The target was a bacterial protein annotated as a putative 4-hydroxy-4-methyl-2-oxoglutarate aldolase, and the binder was a nanobody modelled against a mostly helical patch of its surface.

Target sequence: MSYDPAYLDRIAEHLYSSVLADILDDHGYRQQVLDHEVRPLYNGAKVAGRAATMLAVEVSKLPDNPYEQLMELLDGIVPGEVVVGAVQSRANAAIWGELLSTHTRAKGGRGVVLDGLSRDSWGIAEMKFPVFARGLSPADSKGRLEVIAIRGTIPVAGVSVSNGDLLLADEDGVVVVPRDVEDEVIRLAFEKVSGEDVMRDILRKGANLRAVFKEHGIL

Starting nanobody: EVQLVESGGGLVQAGGSLRLSCAASGFTISSYLTTWYRQAPGKEREWVAAIFSDGYTNYADSVKGRFTISRDNSKNTVYLQMNSLKPEDTAVYYCNVKVRRLGRLIGSYWGQGTQVTVSS

A model of the two together, with the target as the first chain:
């Protein structure tokens, strides 16, 4: 399991969510794509990294020591990590914003993926820090949401995500790669993207789809 | 000005070896994905081997174990060492460099090609 920036940069630079999803499907992992409503906060946001997981729930009043788990997670961010949050509530409140993005980037965090809401989309877009969320709300989490567990395995937008799992998030969505198949999936993804120019060139010339599928077995 | 120049092609007997070179000028070749392609007369262009910016390599099944892609950063050059050559390897070999940013292809550059002919 590599947190090496060079490995993660190669993935983000050359791979994309669709190629990873296809290879995971071929390996029987057909539930590795987060719900399509999890979207980048600005055009062109893309990130690969290691999940640093957190789980939040709705609260009806301010706890005695608020933000305790959130602060512990974020102070403990290491280079290569992407914060992955699941908010187990439909409350109209943001769990994330620009100041947490500033802190996380300073710690070497690479981005954020939320099954939940964010705010400060303008500031996040200006700093070009990758954040993916279900939507936006200006309302703060104080007294509404609380992070109650960190660095475990959590359900995130229909996918089971364990701390340390590799993920890739781009304009099409978020794909999570299970640890036990990561090396093979990534190797095959690089093979596939290296050869894609041949198929693209064939199709650009107006080839018959039926003939292409018969010869190559793919589209 | 960006240029790629392939060299090292020629006529060789089956079982022989050749080393192709792709020399880059106007940019740093090690910053990008470099791919060798080949095209035999009357056939579609076929990818052969690739080397990524971090040195990761992969190969088409038809050349695995016989061809090796490598890079010399001091010479700004990518190589294709072709061993155990077969008549089926006869083709024009092209070097391509792709400039991608976060998965988006923003530039693609080709050399003029070098002919490889393998006689039986």
């Amino acid at each position: 399991m590599s947190y090496d920036p060079a490995y993660l940069d190669r993935i983000a630079e050359h791979l994309y969510s669709s190629v990873l999803a296809d290879i995971l499907d071929d390996h029987g992992y057909r539930q590795q794509v987060l719900d399509h409503e999890v979207r980048p906060l600005y055009n062109g946001a893309k990130v690969a990294g290691r999940a640093a997981t957190m789980l939040a729930v709705e609260v009806s009043k301010l706890p005695d020591n608020p933000y305790e788990q959130l602060m512990e997670l974020l102070d403990g961010i290491v280079p290569g990590e992407v914060v992955v949050g699941a908010v187990q509530s439909r409350a109209n409140a943001a769990i994330w914003g620009e100041l947490l993005s500033t802190h996380t980037r300073a710690k070497g965090g690479r981005g954020v993926v939320l099954d939940g809401l964010s705010r400060d989309s303008w500031g996040i877009a200006e700093m070009k820090f990758p954040v993916f969320a279900r939507g936006l709300s200006p309302a703060d989490s104080k007294g509404r949401l609380e992070v109650i567990a960190i660095r475990g395995t959590i359900p995130v937008a229909g996918v089971s995500v364990s701390n340390g799992d590799l993920l890739l998030a781009d304009e099409d969505g978020v794909v999570v790669v299970p640890r036990d198949v990561e090396d093979e999936v990534i190797r095959l993804a690089f093979e596939k993207v290296s050869g894609e120019d041949v198929m693209r060139d064939i199709l650009r010339k107006g080839a018959n789809l039926r003939a292409v599928f018969k010869e190559h077995g793919i589209l | 000005e960006v240029q790629l120049v392939e060299s090292g092609g020629g006529l060789v007997q089956a079982g022989g070896s050749l080393r192709l070179s792709c020399a880059a000028s106007g940019f740093t070749i090690s910053s990008y994905l470099t791919t060798w392609y080949r095209q035999a007369p009357g056939k579609e262009r076929e990818w052969v081997a690739a080397i990524f910016s971090d040195g990761y390599t992969n190969y088409a099944d038809s050349v695995k174990g016989r061809f090796t892609i490598s890079r010399d950063n001091s010479k700004n050059t990518v190589y294709l060492q072709m061993n155990s050559l077969k008549p089926e390897d006869t083709a024009v070999y092209y070097c391509n460099v792709k400039v991608r940013r976060l998965g988006r292809l923003i530039g693609s550059y080709w050399g003029q090609g070098t002919q490889v002919t393998v006689s039986s």

The site included target Arg10, Glu13 and His14 near the N-terminus, a helical stretch carrying Phe190, Glu191, Ser194 and Asp197, and Lys46 in a loop. Numbering runs sequentially along each chain, without an antibody scheme. Each step mutated the best nanobody so far, called the reference. All structures, and every gain, loss or lack of change in binding, were computed rather than measured.

Step 1 changed arginine 100 to tyrosine in CDR3. The arginine had sat near target Arg200, a like charge. Predicted affinity was lower, and the starting design remained the reference. The variant could not be placed reliably on the target, so its contacts offered no explanation; removing an apparent repulsion was not enough here.

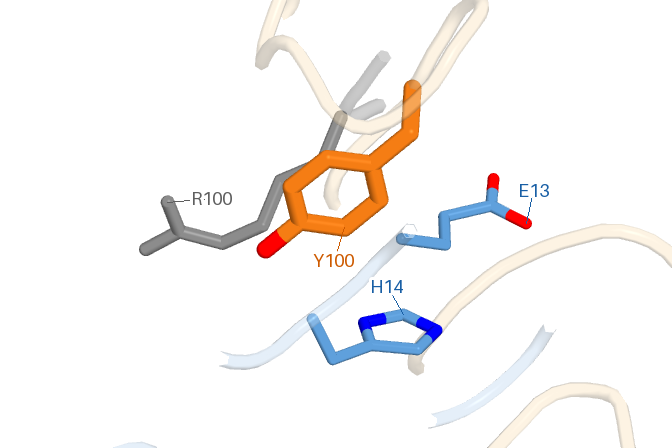
Arginine 100 to tyrosine, overlaid on the reference pose, with the old side chain in gray, the new one in orange, and target Glu13 and His14 in blue. Throughout, dashed lines are the polar contacts of just the one model drawn; the description keeps to bonds found in a majority of the models.

Step 2 combined alanine 50 to proline with asparagine 58 to aspartate, both in CDR2. Ala50 had grazed target Ser194, while Asn58 hydrogen-bonded to the backbone of target Phe190 and rested against Glu191. The pair was predicted to weaken binding and was dropped. No dependable complex emerged. Proline may have distorted the strand, or aspartate may have been repelled by target Glu191, but the two effects were not separated.

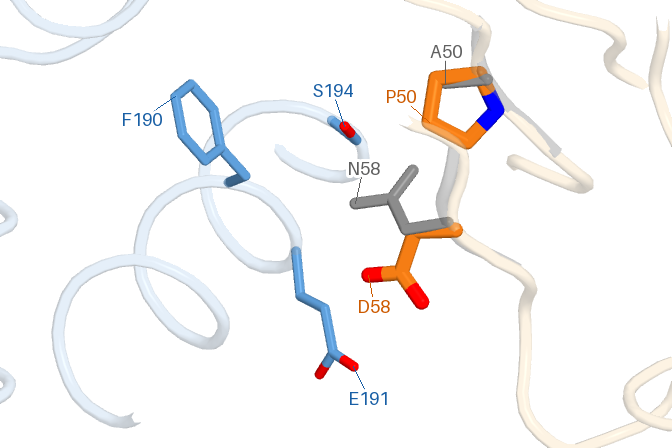
Alanine 50 to proline and asparagine 58 to aspartate, overlaid on the reference pose beside target Phe190, Glu191 and Ser194.

Step 3 mutated leucine 33 to asparagine in CDR1, where the leucine had made marginal contact with target His14. Predicted affinity fell, and leucine stayed. The binding mode became uncertain, possibly because a short polar side chain could offer the histidine ring little surface.

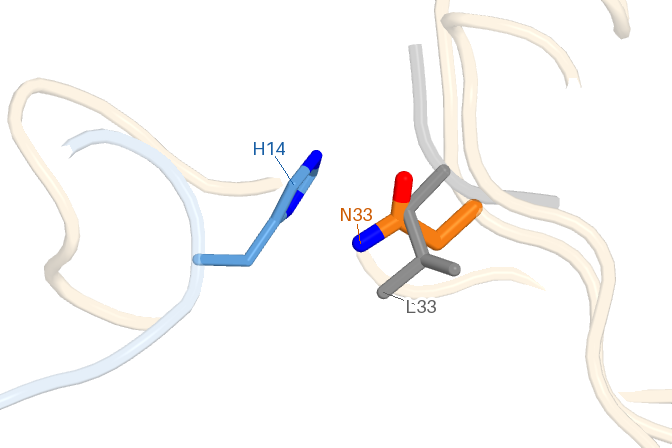
Leucine 33 to asparagine, next to target His14.

In step 4, the mutation was serine 53 to leucine, at a CDR2 position that only brushed target His14. This was predicted to weaken binding and was not kept. The model gave no clear placement, though a bulky hydrophobic group may have been a poor substitute for a small polar one in this loop.

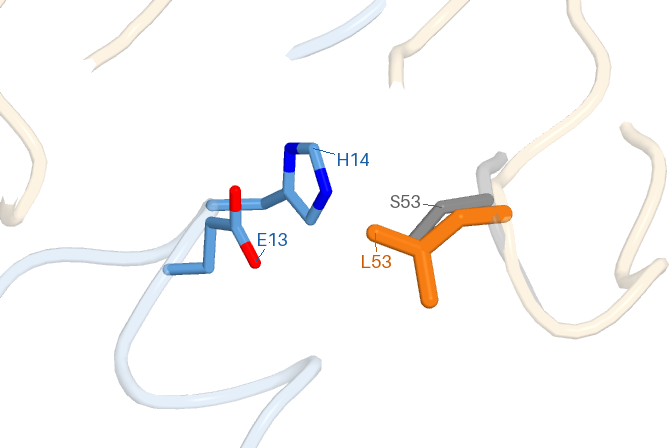
Serine 53 to leucine, overlaid on the reference pose near target Glu13 and His14.

Step 5 paired serine 53 to alanine with tyrosine 56 to arginine. Ser53 had lightly touched target His14, and Tyr56, also in CDR2, had lain against target Arg10 and Phe190. The variant had lower predicted affinity and was set aside. Its orientation was unresolved. Replacing an aromatic ring with a positive charge beside target Arg10 was a plausible cost, although the lost serine hydroxyl could also have mattered.

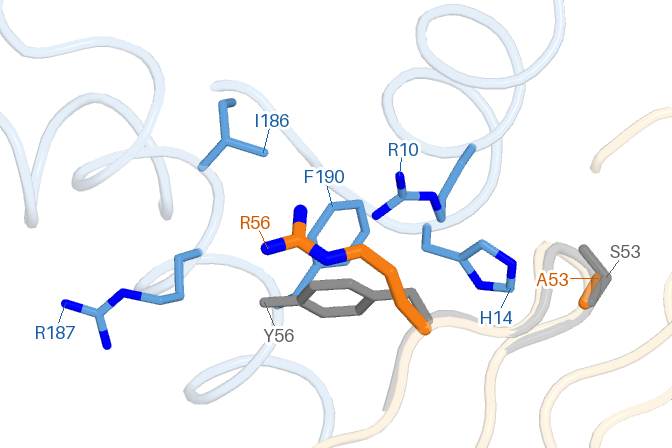
Serine 53 to alanine and tyrosine 56 to arginine, overlaid on the reference pose with target Arg10, His14, Ile186, Arg187 and Phe190.

Step 6 changed lysine 98 to glutamate in CDR3. The lysine had packed against target Asp197 and formed a salt bridge with it. Binding was predicted to weaken, so lysine was retained. There was no trustworthy model of the new contacts, but the charge reversal probably turned an attraction into a repulsion between carboxylates.

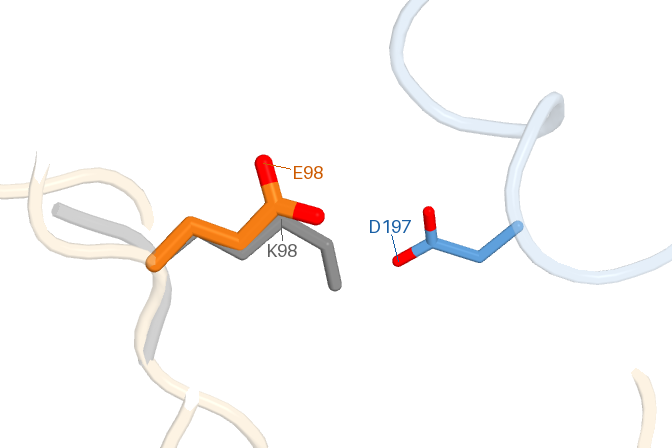
Lysine 98 to glutamate, overlaid on the reference pose beside target Asp197.

Step 7 brought together asparagine 58 to isoleucine and leucine 102 to serine. Asn58 had contacted target Glu191 and hydrogen-bonded to the Phe190 backbone; Leu102, in CDR3, had leaned on target Lys46 and made a backbone hydrogen bond to it. Predicted affinity was higher, and the double mutant became the reference. Ile58 packed against target Phe190 and Glu191, whereas Ser102 had no lasting partner. Elsewhere, binder Tyr37, Trp47 and Arg104 lost their contacts with target Asp197, Gly195 and Glu171, respectively. Hydrophobic packing on the phenylalanine may have outweighed these losses, but neither mutation was tested alone.

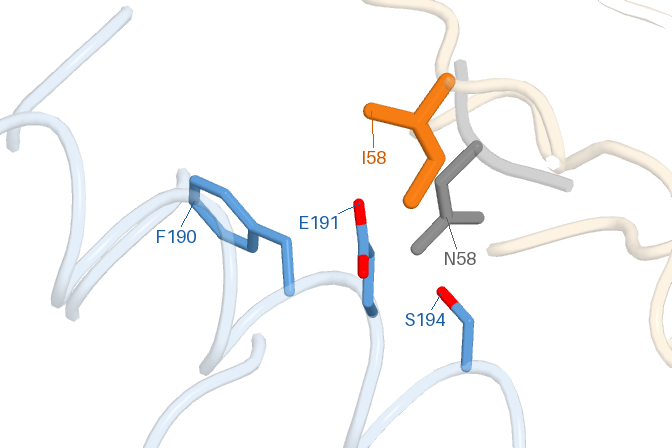
Asparagine 58 to isoleucine, with target Phe190, Glu191 and Ser194.

Step 8 mutated serine 53 to valine, again at the fringe of target His14. Predicted affinity was much lower, and the mutation was rejected. The nanobody had no well-defined position on the target. Every replacement tried here removed the hydroxyl, which suggested that the loop favored a small polar residue; the faint target contact alone did not explain so large a drop.

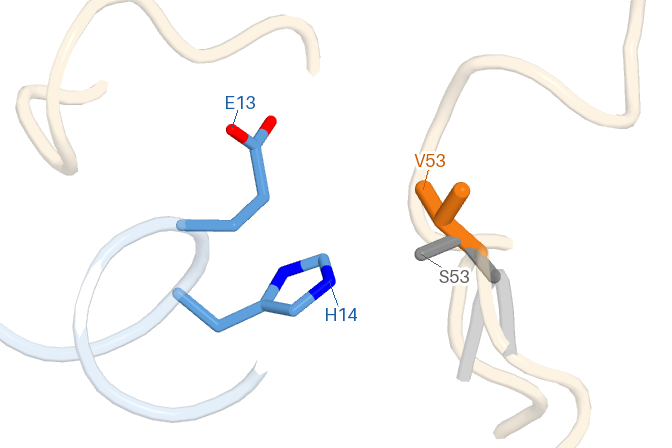
Serine 53 to valine, near target Glu13 and His14.

Step 9 made two CDR3 mutations, isoleucine 106 to leucine and serine 108 to aspartate. Ile106 had no regular target contact, while Ser108 hydrogen-bonded to target Asp197 in this reference. Together they were predicted to weaken binding greatly, and neither was kept. The complex could not be modelled with confidence. An acid facing target Asp197 seemed the likelier cause, though an effect of the leucine could not be excluded.

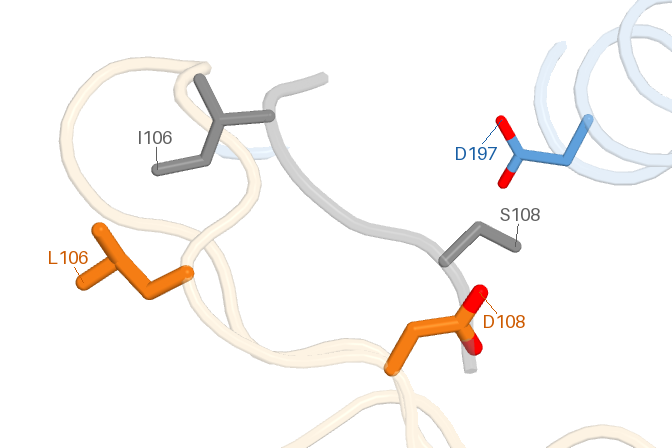
Isoleucine 106 to leucine and serine 108 to aspartate, with target Asp197.

Step 10 changed arginine 100 to aspartate. In this reference the arginine skimmed target Glu13 and His14. Predicted affinity dropped sharply, leaving the reference unchanged. No reliable arrangement was found, but a short acidic side chain would plausibly have offered little packing while bringing negative charge toward target Glu13.

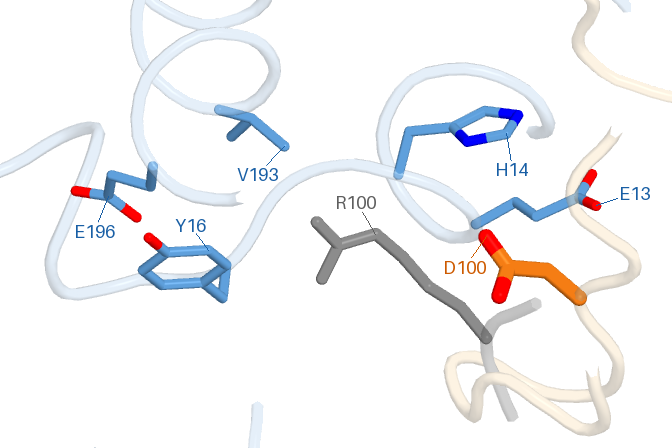
Arginine 100 to aspartate, among target Glu13, His14, Tyr16, Val193 and Glu196.

Step 11 combined isoleucine 58 to valine with serine 102 to glutamate. Ile58 had rested on target Phe190 and Glu191, and Ser102 had no consistent contact. The combination was predicted to weaken binding and was discarded. Its contacts could not be assigned. Valine, one carbon smaller, may have covered the phenylalanine less well, but the added charge was also a candidate.

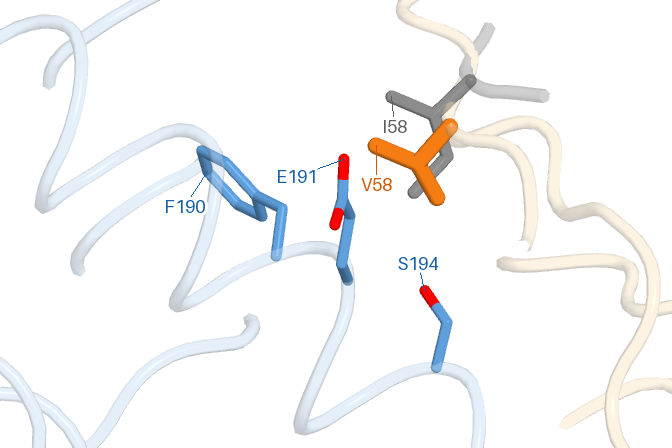
Isoleucine 58 to valine, with target Phe190, Glu191 and Ser194.

Step 12 mutated leucine 33 to lysine. The leucine had only just reached target His14 and Ser194. Predicted affinity was much higher, and this variant became the reference. Lys33 packed along target His14 and hydrogen-bonded to Ser194, while binder Ile58 lost its packing on target Glu191. Lysine probably suited the position because its long aliphatic stem could lie against the ring and still carry a donor to the serine. That would also fit the result with asparagine, which was polar but much shorter.

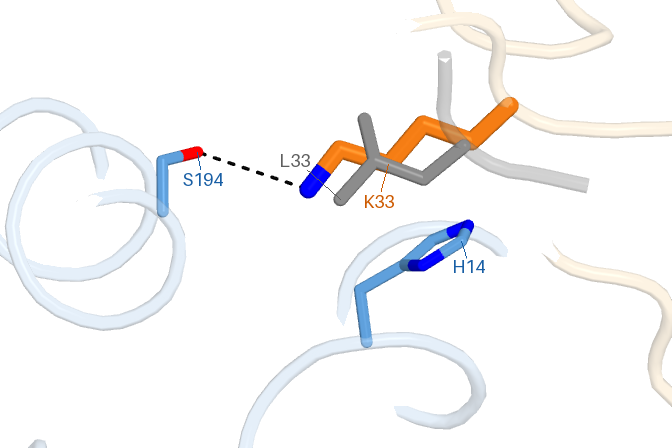
Leucine 33 to lysine, with target His14 and Ser194.

Step 13 changed arginine 100 to tyrosine, as in step 1. The arginine now packed against target Glu13. The mutation was predicted to strengthen binding and was carried into the reference. Tyr100 lay against both Glu13 and His14 of the target; binder Asp54 also gained packing on target Arg10, and binder Gly103 a backbone hydrogen bond to target Lys46. The broad ring may have covered this patch better. Since the same mutation had lowered predicted affinity at the start, its benefit apparently depended on one or more of the mutations accepted in between.

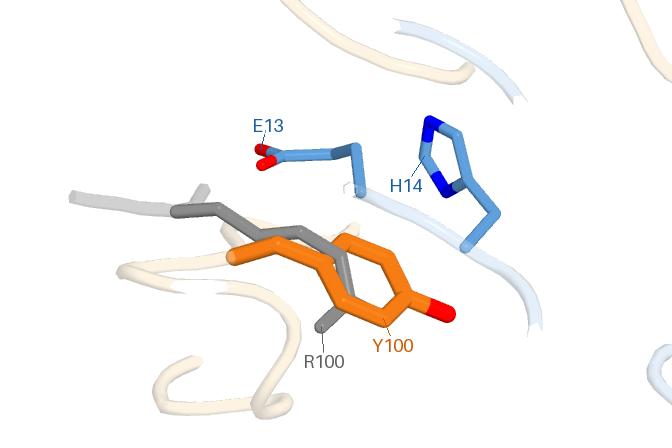
Arginine 100 to tyrosine, beside target Glu13 and His14.

In step 14, the mutation was lysine 98 to methionine, at the salt bridge with target Asp197. Predicted affinity was far lower, and lysine stayed. The variant had no dependable binding mode. Methionine is similar in length but uncharged, so this result and the earlier glutamate both pointed to a need for the positive charge.

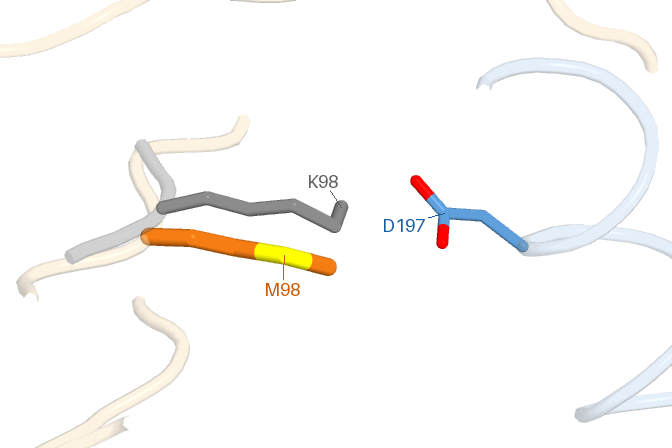
Lysine 98 to methionine, overlaid on the reference pose beside target Asp197.

Step 15 coupled lysine 98 to methionine with leucine 105 to isoleucine. Lys98 had paired with target Asp197, whereas Leu105 in CDR3 had no persistent contact. Binding was predicted to be much weaker, and both were dropped. The placement was again uncertain. The methionine alone had already caused a large loss, and the isoleucine evidently did not make up for it.

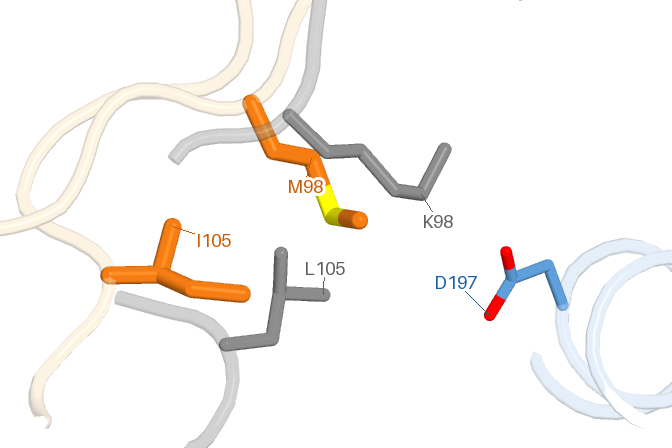
Lysine 98 to methionine and leucine 105 to isoleucine, overlaid on the reference pose with target Asp197.

Step 16 changed serine 102 to proline, at a position without a stable target partner. Predicted affinity was lower, so serine was kept. Pro102 made no steady contact either, and the backbone hydrogen bond between neighboring binder Gly103 and target Lys46 disappeared. Proline's restricted backbone may have shifted the loop out of the shape that bond required.

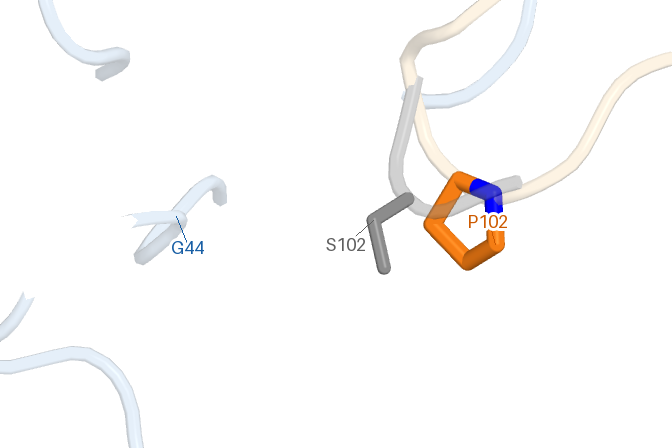
Serine 102 to proline, near target Gly44.

Step 17 mutated glycine 107 to glutamate in CDR3, where the glycine had not consistently touched the target. Predicted affinity was essentially unchanged, and the reference stood. Glu107 also found no partner, which probably explained why the added bulk and charge were tolerated.

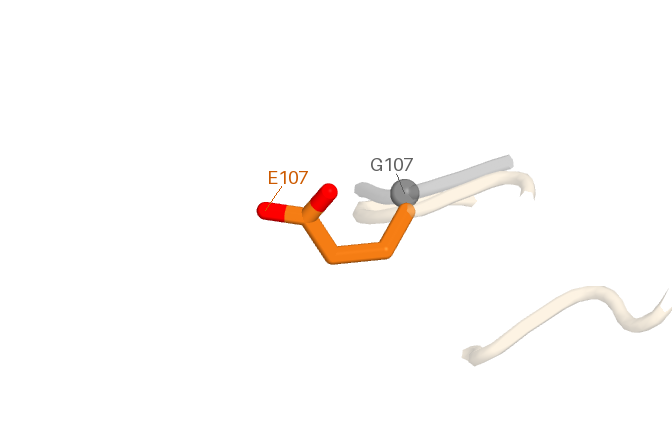
Glycine 107 to glutamate, with no target residue close enough to be drawn.

The best design was the reference from step 13, with much higher predicted affinity than the start and a confidently modelled interface. It carried leucine 33 to lysine, asparagine 58 to isoleucine, arginine 100 to tyrosine and leucine 102 to serine.

Final nanobody: EVQLVESGGGLVQAGGSLRLSCAASGFTISSYKTTWYRQAPGKEREWVAAIFSDGYTIYADSVKGRFTISRDNSKNTVYLQMNSLKPEDTAVYYCNVKVYRSGRLIGSYWGQGTQVTVSS

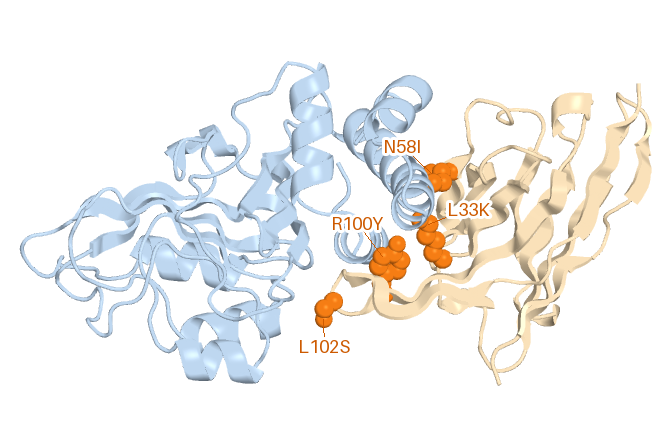
The whole final complex, with the target in pale blue, the binder in pale orange and the side chains that differ from the start as orange spheres.

Overall, the predictions favored a binder that covered target Arg10, His14 and Phe190 with aromatic and aliphatic side chains. Binder Phe52, Tyr56 and Ile58 did this from CDR2, and Tyr100 covered target Glu13 and His14 once the other retained mutations were present. Binder position 33 favored lysine's long reach: its packing on target His14 persisted in the final model, although its hydrogen bond to Ser194 did not. Framework Tyr37, Glu44 and Trp47 extended the packing along the target's helical surface.

The favored charges complemented the target's, with binder Asp54 paired to Arg10, binder Lys64 to Glu191 and, as the mutations showed most directly, binder Lys98 to Asp197. The predictions argued against neutralizing or reversing Lys98, putting hydrophobic residues at binder position 53, or using asparagine at 33, aspartate at 100 or proline at 102. More tentatively, since the evidence came from paired mutations, they disfavored acids at binder positions 58 and 108, beside target Glu191 and Asp197, and a positive charge at 56, beside target Arg10.